The target was a component of the SF3b subcomplex of the U2 snRNP, possibly a single domain of that protein, and the binder was a 63-residue minibinder. Every structure and binding outcome reported here came from a model, and none was measured.

Target sequence: MPPIRTRNKRKPPPDGFDDIEDTLLEFENKMKDAENAPHDGKRRNEVLWPIFQISHQRSRYIYDMYLKEGISRDLYDWLLKNKYADPLLIAKWKKQGYEKLCCLKCIQTKETNFGSTCICRVPKARMTGGNAVECVNCGCHGCASSD

Starting binder sequence: PPFEISDEILDIFFDLLEQAETEEEAERIANTFLALVEEAGEEYYFGHMPYFYYRINRLRAQQ

A model of the two together, with the target as the first chain:
């Protein structure tokens, strides 16, 4: 067995990591692409949108894999300890009404001008017209659980 | 008196994180920040964790 992951690693991954490693690498490459992407013409908040989107997507992937028993509890715990996923966001997903929450900033009043939640939390059934909803923090088009 | 976290302290952590040269260093910085936010009881600052994870991911990818 070749010694992989020994340089700059304190703990080898548990069994099953190989099964998801390619998917985790895809997220890492998306992070790299987002960093290298041109920022010309982007609003200030749009520069950060990929970071929040990819963080959400990776956390969702890992959590869903755990829920469907595609990875063990040991591997799931290891991934969270090693910062592959956001345990605080996952904790919110377990609460009724937050099952699809895009990021923690969208429910924190300090991040809004009027102490209200982000527009992305409003269910689409309560929206009018064809105007696209864009989360100020991640650019998603809505994260209400009833959608 | 309880320790208060602030935007100035957050900026210090962002500077440390940007200067980190290894995944292990960035992970230590993130864990320290999480511990301070938890001790201060200022849940608002947890919303900044995607940026910490981004920096860890970038350093991890350089292996």
């Amino acid at each position: 067995m070749p010694p992989i992951r020994t340089r700059n690693k304190r703990k080898p991954p548990p069994d099953g990591f190989d099964d998801i490693e390619d998917t985790l690498l895809e997220f890492e490459n998306k992070m790299k692409d987002a960093e290298n992407a041109p920022h010309d013409g982007k609003r200030r908040n749009e520069v950060l949108w990929p970071i929040f989107q990819i963080s959400h997507q990776r956390s969702r992937y890992i959590y869903d894999m755990y829920l469907k028993e595609g990875i063990s509890r040991d591997l799931y715990d290891w991934l969270l300890k090693n910062k592959y996923a956001d345990p605080l966001l996952i904790a919110k997903w377990k609460k009724q009404g937050y099952e699809k929450l895009c990021c923690l900033k969208c429910i924190q009043t300090k991040e809004t001008n009027f102490g209200s939640t982000c527009i992305c939390r409003v269910p689409k059934a309560r929206m009018t017209g064809g105007n696209a909803v864009e989360c100020v923090n991640c650019g998603c088009h809505g994260c209400a659980s009833s959608d | 008196p309880p320790f208060e976290i602030s935007d100035e302290i957050l900026d210090i952590f962002f500077d440390l994180l940007e200067q980190a040269e290894t995944e292990e260093e960035a992970e230590r910085i993130a864990n320290t920040f999480l511990a301070l936010v938890e001790e201060a009881g200022e849940e608002y600052y947890f919303g900044h964790m995607p940026y910490f994870y981004y920096r860890i991911n970038r350093l991890r990818a350089q292996q």

The target's site comprised helical residues, including M31, E35, L48, I51, F52 and L88, and loop residues, including K83, Y84, Q108 and K110. The starting binder met it mainly through its third helix. Each step introduced one or more changes into the parent, the best design up to that point.

Step 1 introduced Y51M in the binder's third helix, where the tyrosine had packed against target I51. Of the two designs, the variant was predicted to be the better binder, and it became the parent. The methionine touched target L48 as well as I51, and binder E43 gained a salt bridge to target K92. A flexible, nonpolar side chain may have fitted this aliphatic patch more easily in the starting design.

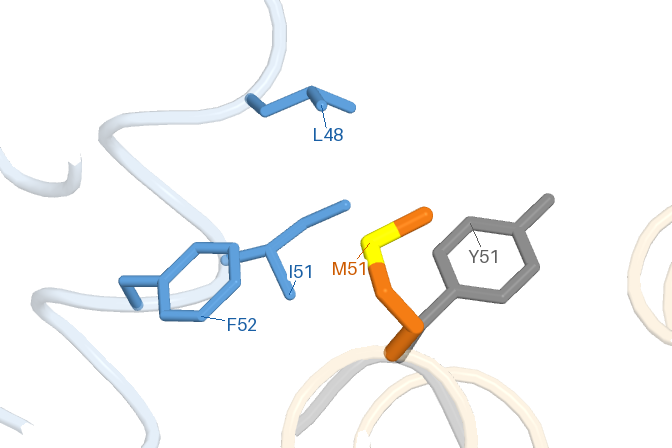
Y51M is shown with target L48, I51 and F52, with the old side chain in gray, the new one in orange and target residues in blue. Only one of the repeated predictions is pictured each time, with dashes for its possible hydrogen bonds; the description keeps to bonds found in a majority of the models.

Step 2 combined Y44F, I56L and A61K in the third helix. Y44 had packed against target Q108 and E111 and made a backbone hydrogen bond to Q108, while I56 had touched target K83 and A61 target E28. The changes sharply lowered predicted binding and were discarded. The model could not place the variant reliably, so the loss could not be traced to any one change.

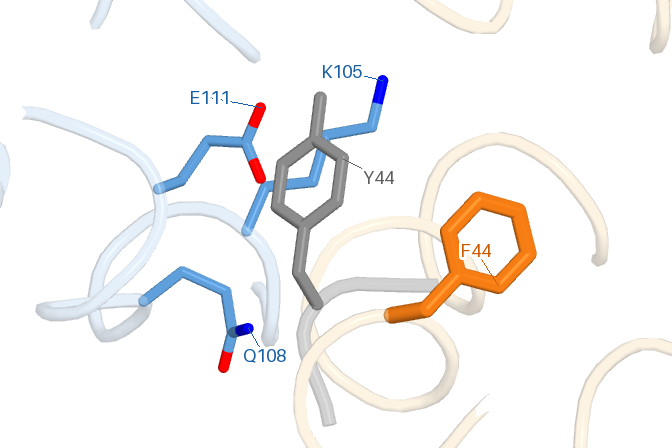
Y44F is overlaid on the parent's pose beside target K105, Q108 and E111.

Step 3 paired R55K with N57L on the same helix. Binder R55 had no consistent partner, whereas N57 had touched target M31 and hydrogen-bonded to target R58. With these changes the modelled complex was more stable, and both were kept. L57 packed against target Y84, and K55 remained unengaged. Binder R60 gained a hydrogen bond to target Y84, while binder N31 lost one to target K83. Burying leucine against an aromatic ring plausibly outweighed the lost polar contacts, although N57L was not tested alone.

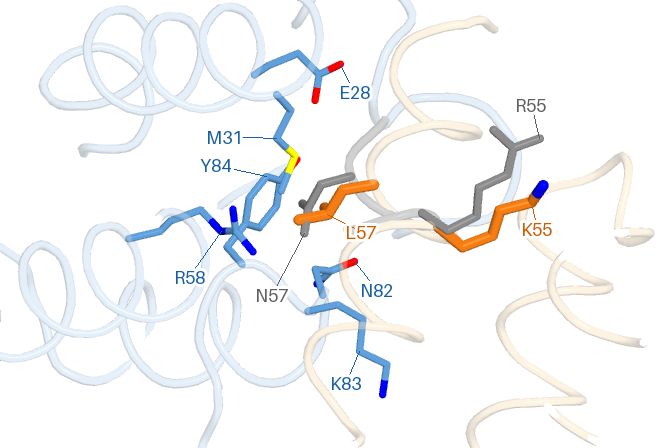
N57L and R55K are shown with target E28, M31, R58, K83 and Y84.

Step 4 made A30L and N31E in the second helix and F46Y in the third. A30 had no lasting contact, N31 had grazed target K83, and F46 had rested on target L88. The variant's predicted grip was tighter than before, making it the new parent. L30 reached target K83, E31 had no regular partner, and Y46 stayed on target L88. Binder Y44 lost its packing against target Q108. The larger side chain at position 30 may have helped by covering the lysine's aliphatic stem, but the contributions were not separated.

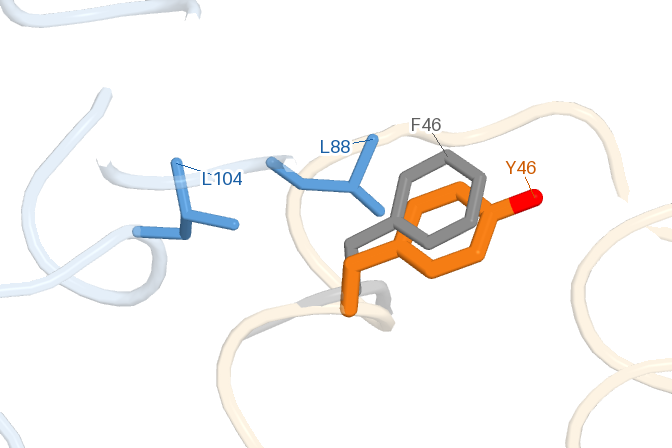
F46Y is shown with target L88 and L104.

Step 5 combined Y46L with M51Y. Y46 had lain against target L88, and M51 against target L48, I51 and F52. The model indicated that this variant would bind worse, and it was dropped. L46 still touched target L88, but Y51 reached only target L48 and I51. Binder Y44 regained target Q108, while the salt bridge from binder E43 to target K92 and the packing of binder Y53 on target D86 disappeared. Either the smaller side chain at 46 or the lost contact with target F52 could have been responsible.

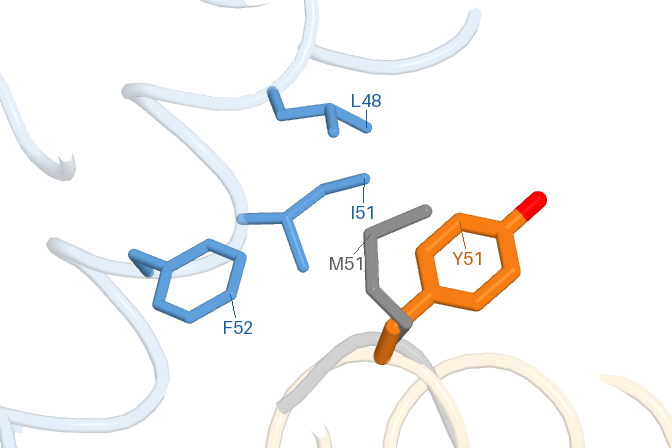
M51Y is shown with target L48, I51 and F52.

Step 6 paired M51Y with H48Y. Binder H48 had only brushed target K105, and M51 had covered target L48, I51 and F52. Binding was expected to rise, and both changes were carried forward. Y48 packed against target K105, and Y51 against target L48 and F52. Binder Y44 also met K105, as did the backbone of binder G47 through a hydrogen bond. The gain came despite lost contacts from binder L30, Y53 and R60, and despite binder E18 approaching the like-charged target E35. Because M51Y had also appeared in the previous step, the new packing around target K105 was the likelier cause, and the better residue at 51 seemed to depend on its neighbors.

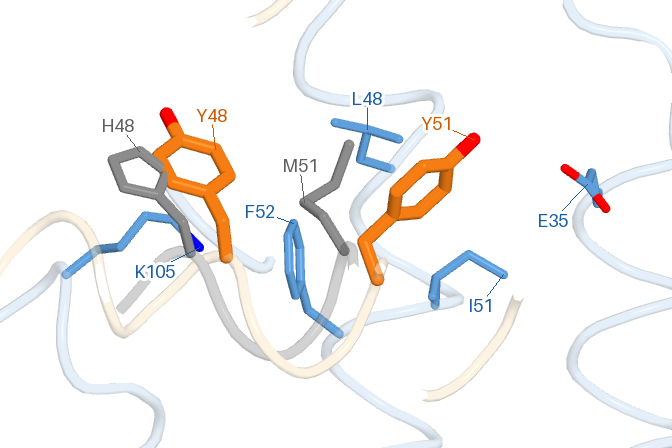
M51Y and H48Y are shown with target E35, L48, I51, F52 and K105.

Step 7 introduced E43D and Y53D in the third helix. E43 had formed a salt bridge with target K92, and Y53 had packed against target K83. Between parent and variant, the parent was by far the better predicted binder and was retained. No dependable binding mode emerged for the variant. Aspartate at 53 removed a broad packing surface and would have placed negative charge near target D86, although the shorter side chain at 43 may also have mattered.

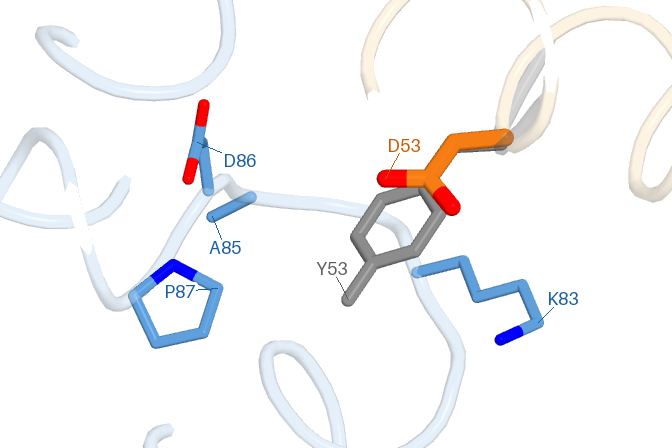
Y53D is shown with target K83, A85, D86 and P87.

Step 8 made Y44I and L57V, at positions that had packed against target K105 and Y84, respectively. The pair lowered predicted binding and was not kept. I44 touched target K105 and F114, and V57 touched target K83 and Y84. Binder Y51 gained a hydrogen bond to target E35, and binder R60 met target N82. These added contacts did not explain the decline. One possibility was that both new residues were beta-branched, a shape that helices tend to accommodate less well.

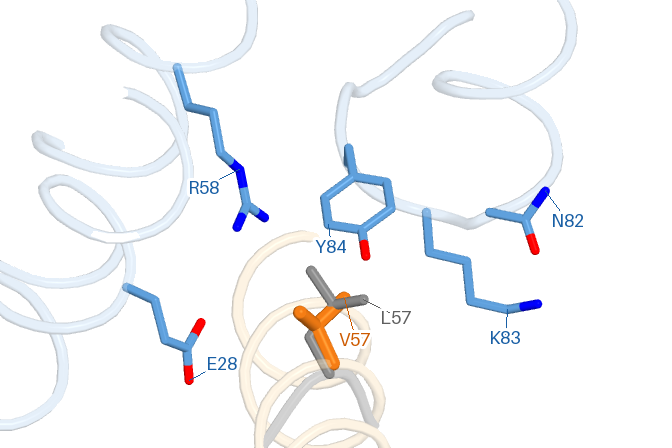
L57V is shown with target E28, R58, N82, K83 and Y84.

Step 9 combined E23D in the second helix with P50M in the third. E23 had formed a salt bridge with target R10, and P50 had sat against target F52 and S55. The resulting complex was computed to be much less stable, so the parent stood. The binder adopted a different pose in which neither new residue held a steady contact. Proline's compact ring may have fitted where the longer methionine could not, but the lost salt bridge was an alternative explanation.

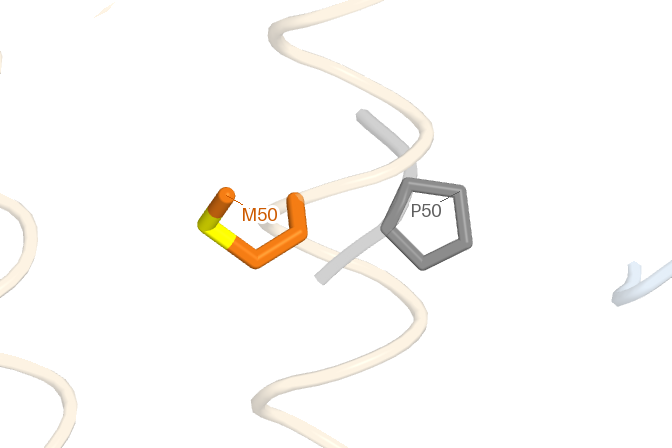
P50M is shown with the parent superposed on the variant, and no target residue is near enough to be drawn.

Step 10 tested Y53K alone, replacing the ring that had packed against target K83. The modelled grip on the target was far looser than before, and the change was rejected. The variant had no well-defined position on the target. Lysine would have brought positive charge near target K83 and R58. Since aspartate had fared similarly in step 7, however, the simpler inference was that position 53 needed its large, uncharged ring.

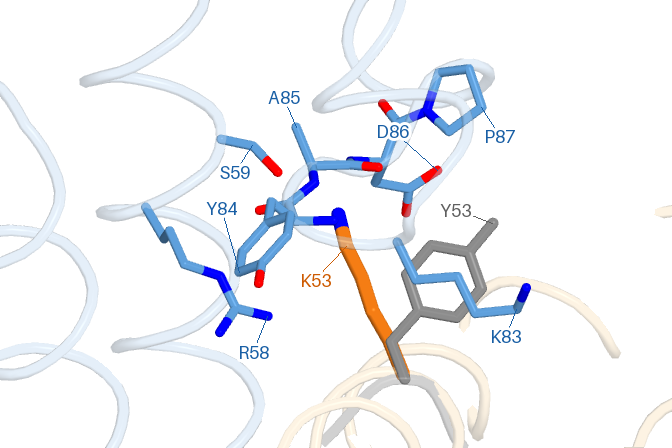
Y53K is overlaid on the parent's pose beside target R58, K83, Y84, D86 and P87.

Step 11 combined Y44F, Y54Q and L57Y. Y44 had touched target K105, and L57 target Y84. Y54 had spanned target M31, K32, E35 and I51 and hydrogen-bonded to E35. With these changes the binder was predicted to bind much worse, and none was kept. The model found no convincing arrangement of the complex. Losing the widely engaged ring at 54 was a plausible cause, though added bulk at 57 or the missing hydroxyl at 44 could have contributed.

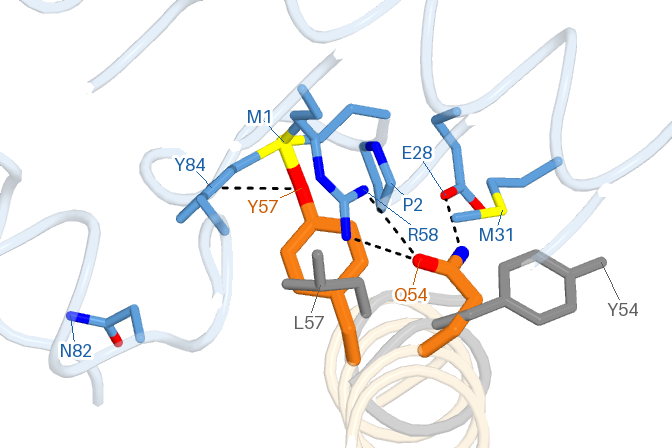
Y54Q and L57Y are shown with target E28, M31, R58, N82 and Y84.

Step 12 made the adjacent changes G47A and Y48M. The G47 backbone had hydrogen-bonded to target K105, and Y48 had packed against the same lysine. The model expected binding to fall steeply, and the parent was unchanged. The variant's placement was too uncertain to assign contacts. An added methyl group may have crowded the close backbone approach, or methionine may have been a poor substitute for the flat ring.

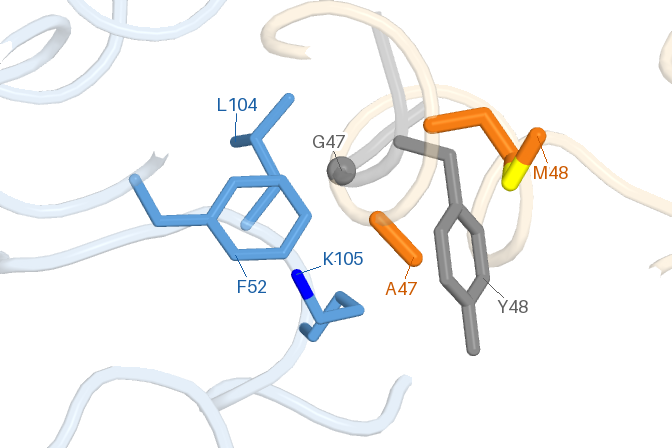
G47A and Y48M are overlaid on the parent's pose beside target F52, L104 and K105.

Step 13 paired Y44D with Y54H. Y44 had lain against target K105, and Y54 had covered target M31, K32, E35 and I51, with its hydrogen bond to E35. Of the two designs, the parent was predicted to bind far better, and it remained in place. The variant could not be positioned with confidence. Both changes exchanged tyrosine for a smaller, more polar residue, which probably reduced packing at opposite ends of the helix.

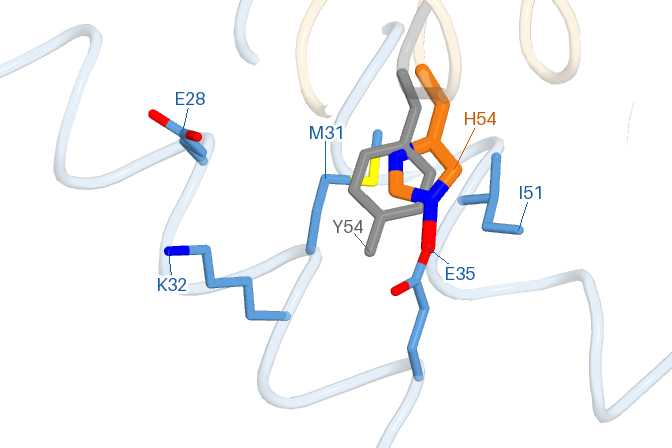
Y54H is shown with target E28, M31, K32, E35 and I51.

Step 14 tested E42D in the loop preceding the third helix, where the glutamate had rested against target K110. The change raised predicted binding and was adopted. D42 kept that contact and added a salt bridge to the lysine. Binder Y44 gained packing against target Q108 and K110, and binder M49 against target L88, while binder E43 lost its salt bridge to target K92. The shorter side chain may have seated the binder's loop closer to the target's, improving the neighboring contacts.

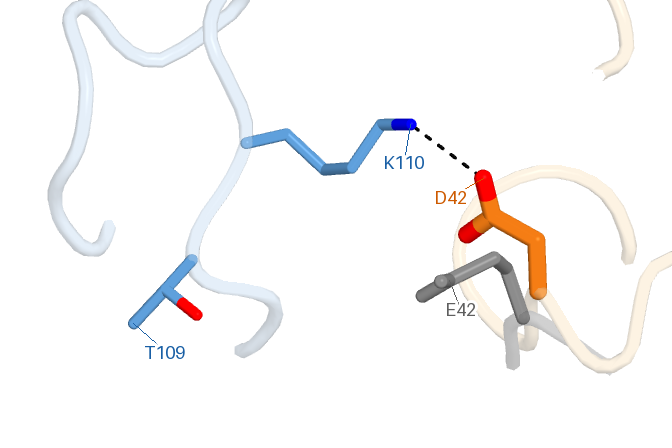
E42D is shown with target T109 and K110.

Step 15 tested E27D in the second helix, where the glutamate had formed a salt bridge with target K83. The modelled complex was about as stable as before, so the parent was retained. D27 made the same salt bridge, suggesting that the flexible lysine could reach an acid of either length.

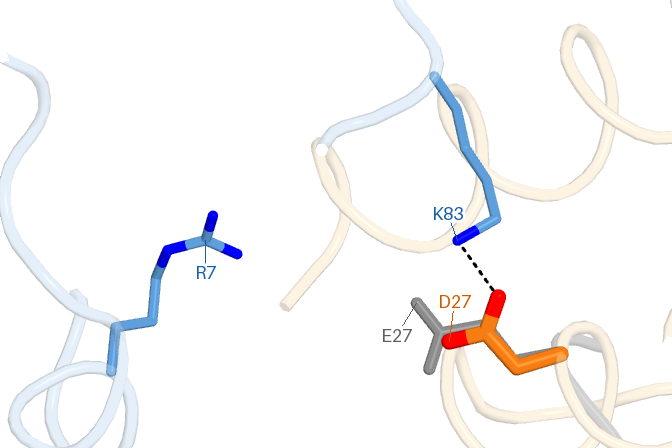
E27D is shown with target R7 and K83.

Step 16 combined E18S in the first helix with the reversions D42E and L57N. E18 had lain near the like-charged target E35, D42 had formed a salt bridge with target K110, and L57 had packed against target Y84. The variant's computed grip was looser than the parent's, and it was set aside. S18 no longer approached target E35, and N57 hydrogen-bonded to target R58 and the backbone of target K83. E42 kept the salt bridge, so that interaction was not unique to aspartate. Despite some gains elsewhere, binder Y44, Y48 and M49 lost contacts with target N137, F52 and L88, respectively. Relieving the repulsion apparently did not make up for the lost packing.

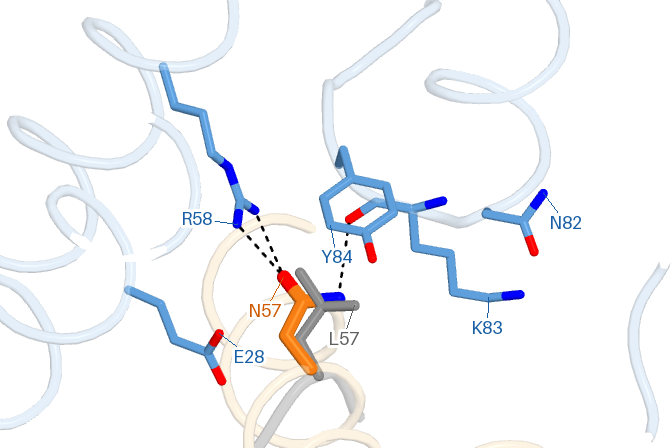
L57N is shown with target E28, R58, N82, K83 and Y84.

Step 17 tested I56Q in the third helix, where the isoleucine had packed against target K83. The binder was predicted to bind worse with this change, which was not kept. Q56 still touched the lysine, but binder D42 lost its salt bridge to target K110 and binder M49 left target L88. A like-charge approach between binder R60 and target K83 also disappeared. A nonpolar side chain probably suited the lysine's stem better, and the distant losses suggested a small shift of the helix.

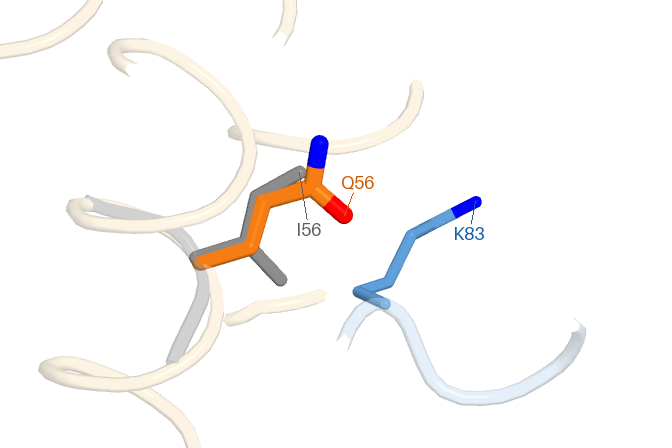
I56Q is shown with target K83.

Step 18 combined L30Q, Y54H and L57I. L30 had made marginal contact with target K83, and L57 had packed against target Y84. Y54 had touched target M31, K32, E35 and I51 and hydrogen-bonded to E35. Binding was expected to drop substantially, and the parent was kept. Q30 remained marginal, and I57 touched target K83 and Y84. H54 preserved the hydrogen bond but no longer packed against target K32 or E35. Binder E43 and Y53 regained contacts, whereas E27, Y44 and Y48 lost those with target K83, N137 and F52, respectively. Together with steps 11 and 13, this suggested that position 54 needed tyrosine's full ring as well as a hydrogen bond, although it was never changed alone.

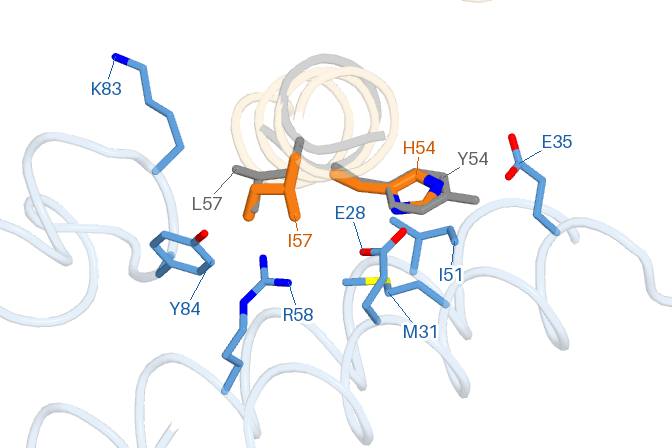
Y54H and L57I are shown with target M31, E35, I51, K83 and Y84.

The best design overall was the one produced in step 14. It carried A30L, N31E, E42D, F46Y, H48Y, R55K and N57L, with position 51 restored to tyrosine. It was predicted to bind far better than the starting design, through a confidently modelled interface.

Final binder sequence: PPFEISDEILDIFFDLLEQAETEEEAERILETFLALVEEAGDEYYYGYMPYFYYKILRLRAQQ

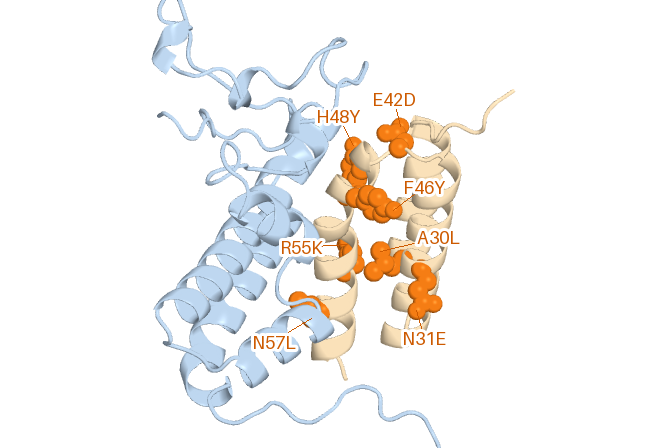
The final complex is shown with the target in pale blue, the binder in pale orange and the side chains that differ from the start as orange spheres.

Overall, the predictions favored a binder whose third helix presented aromatic and nonpolar side chains along the site. The clearest preferences, each tested alone, were tyrosine over lysine at 53 and isoleucine over glutamine at 56, both against target K83, and aspartate over glutamate at 42, beside target K110. Combined changes supported tyrosine at 54 across target M31, K32, E35 and I51, leucine at 57 against target Y84, and tyrosines at 44 and 48 around target K105. They also supported keeping G47, compact P50 against target F52, and a ring at 46 on target L88. Position 51 accepted methionine or tyrosine, depending on context.

Complementary charges bordered this core, with binder D11, E23, E24 and E27 paired to target R44, R10, K9 and K83, and binder K55 and R58 paired to target E35. Either acid served at 27, and most of the other pairs were not tested individually. The predictions argued against charge at 53, polar residues at 56 or 57, smaller residues at 44 or 54, and added bulk at 47 or 50, with the caution that most of these changes were made alongside others.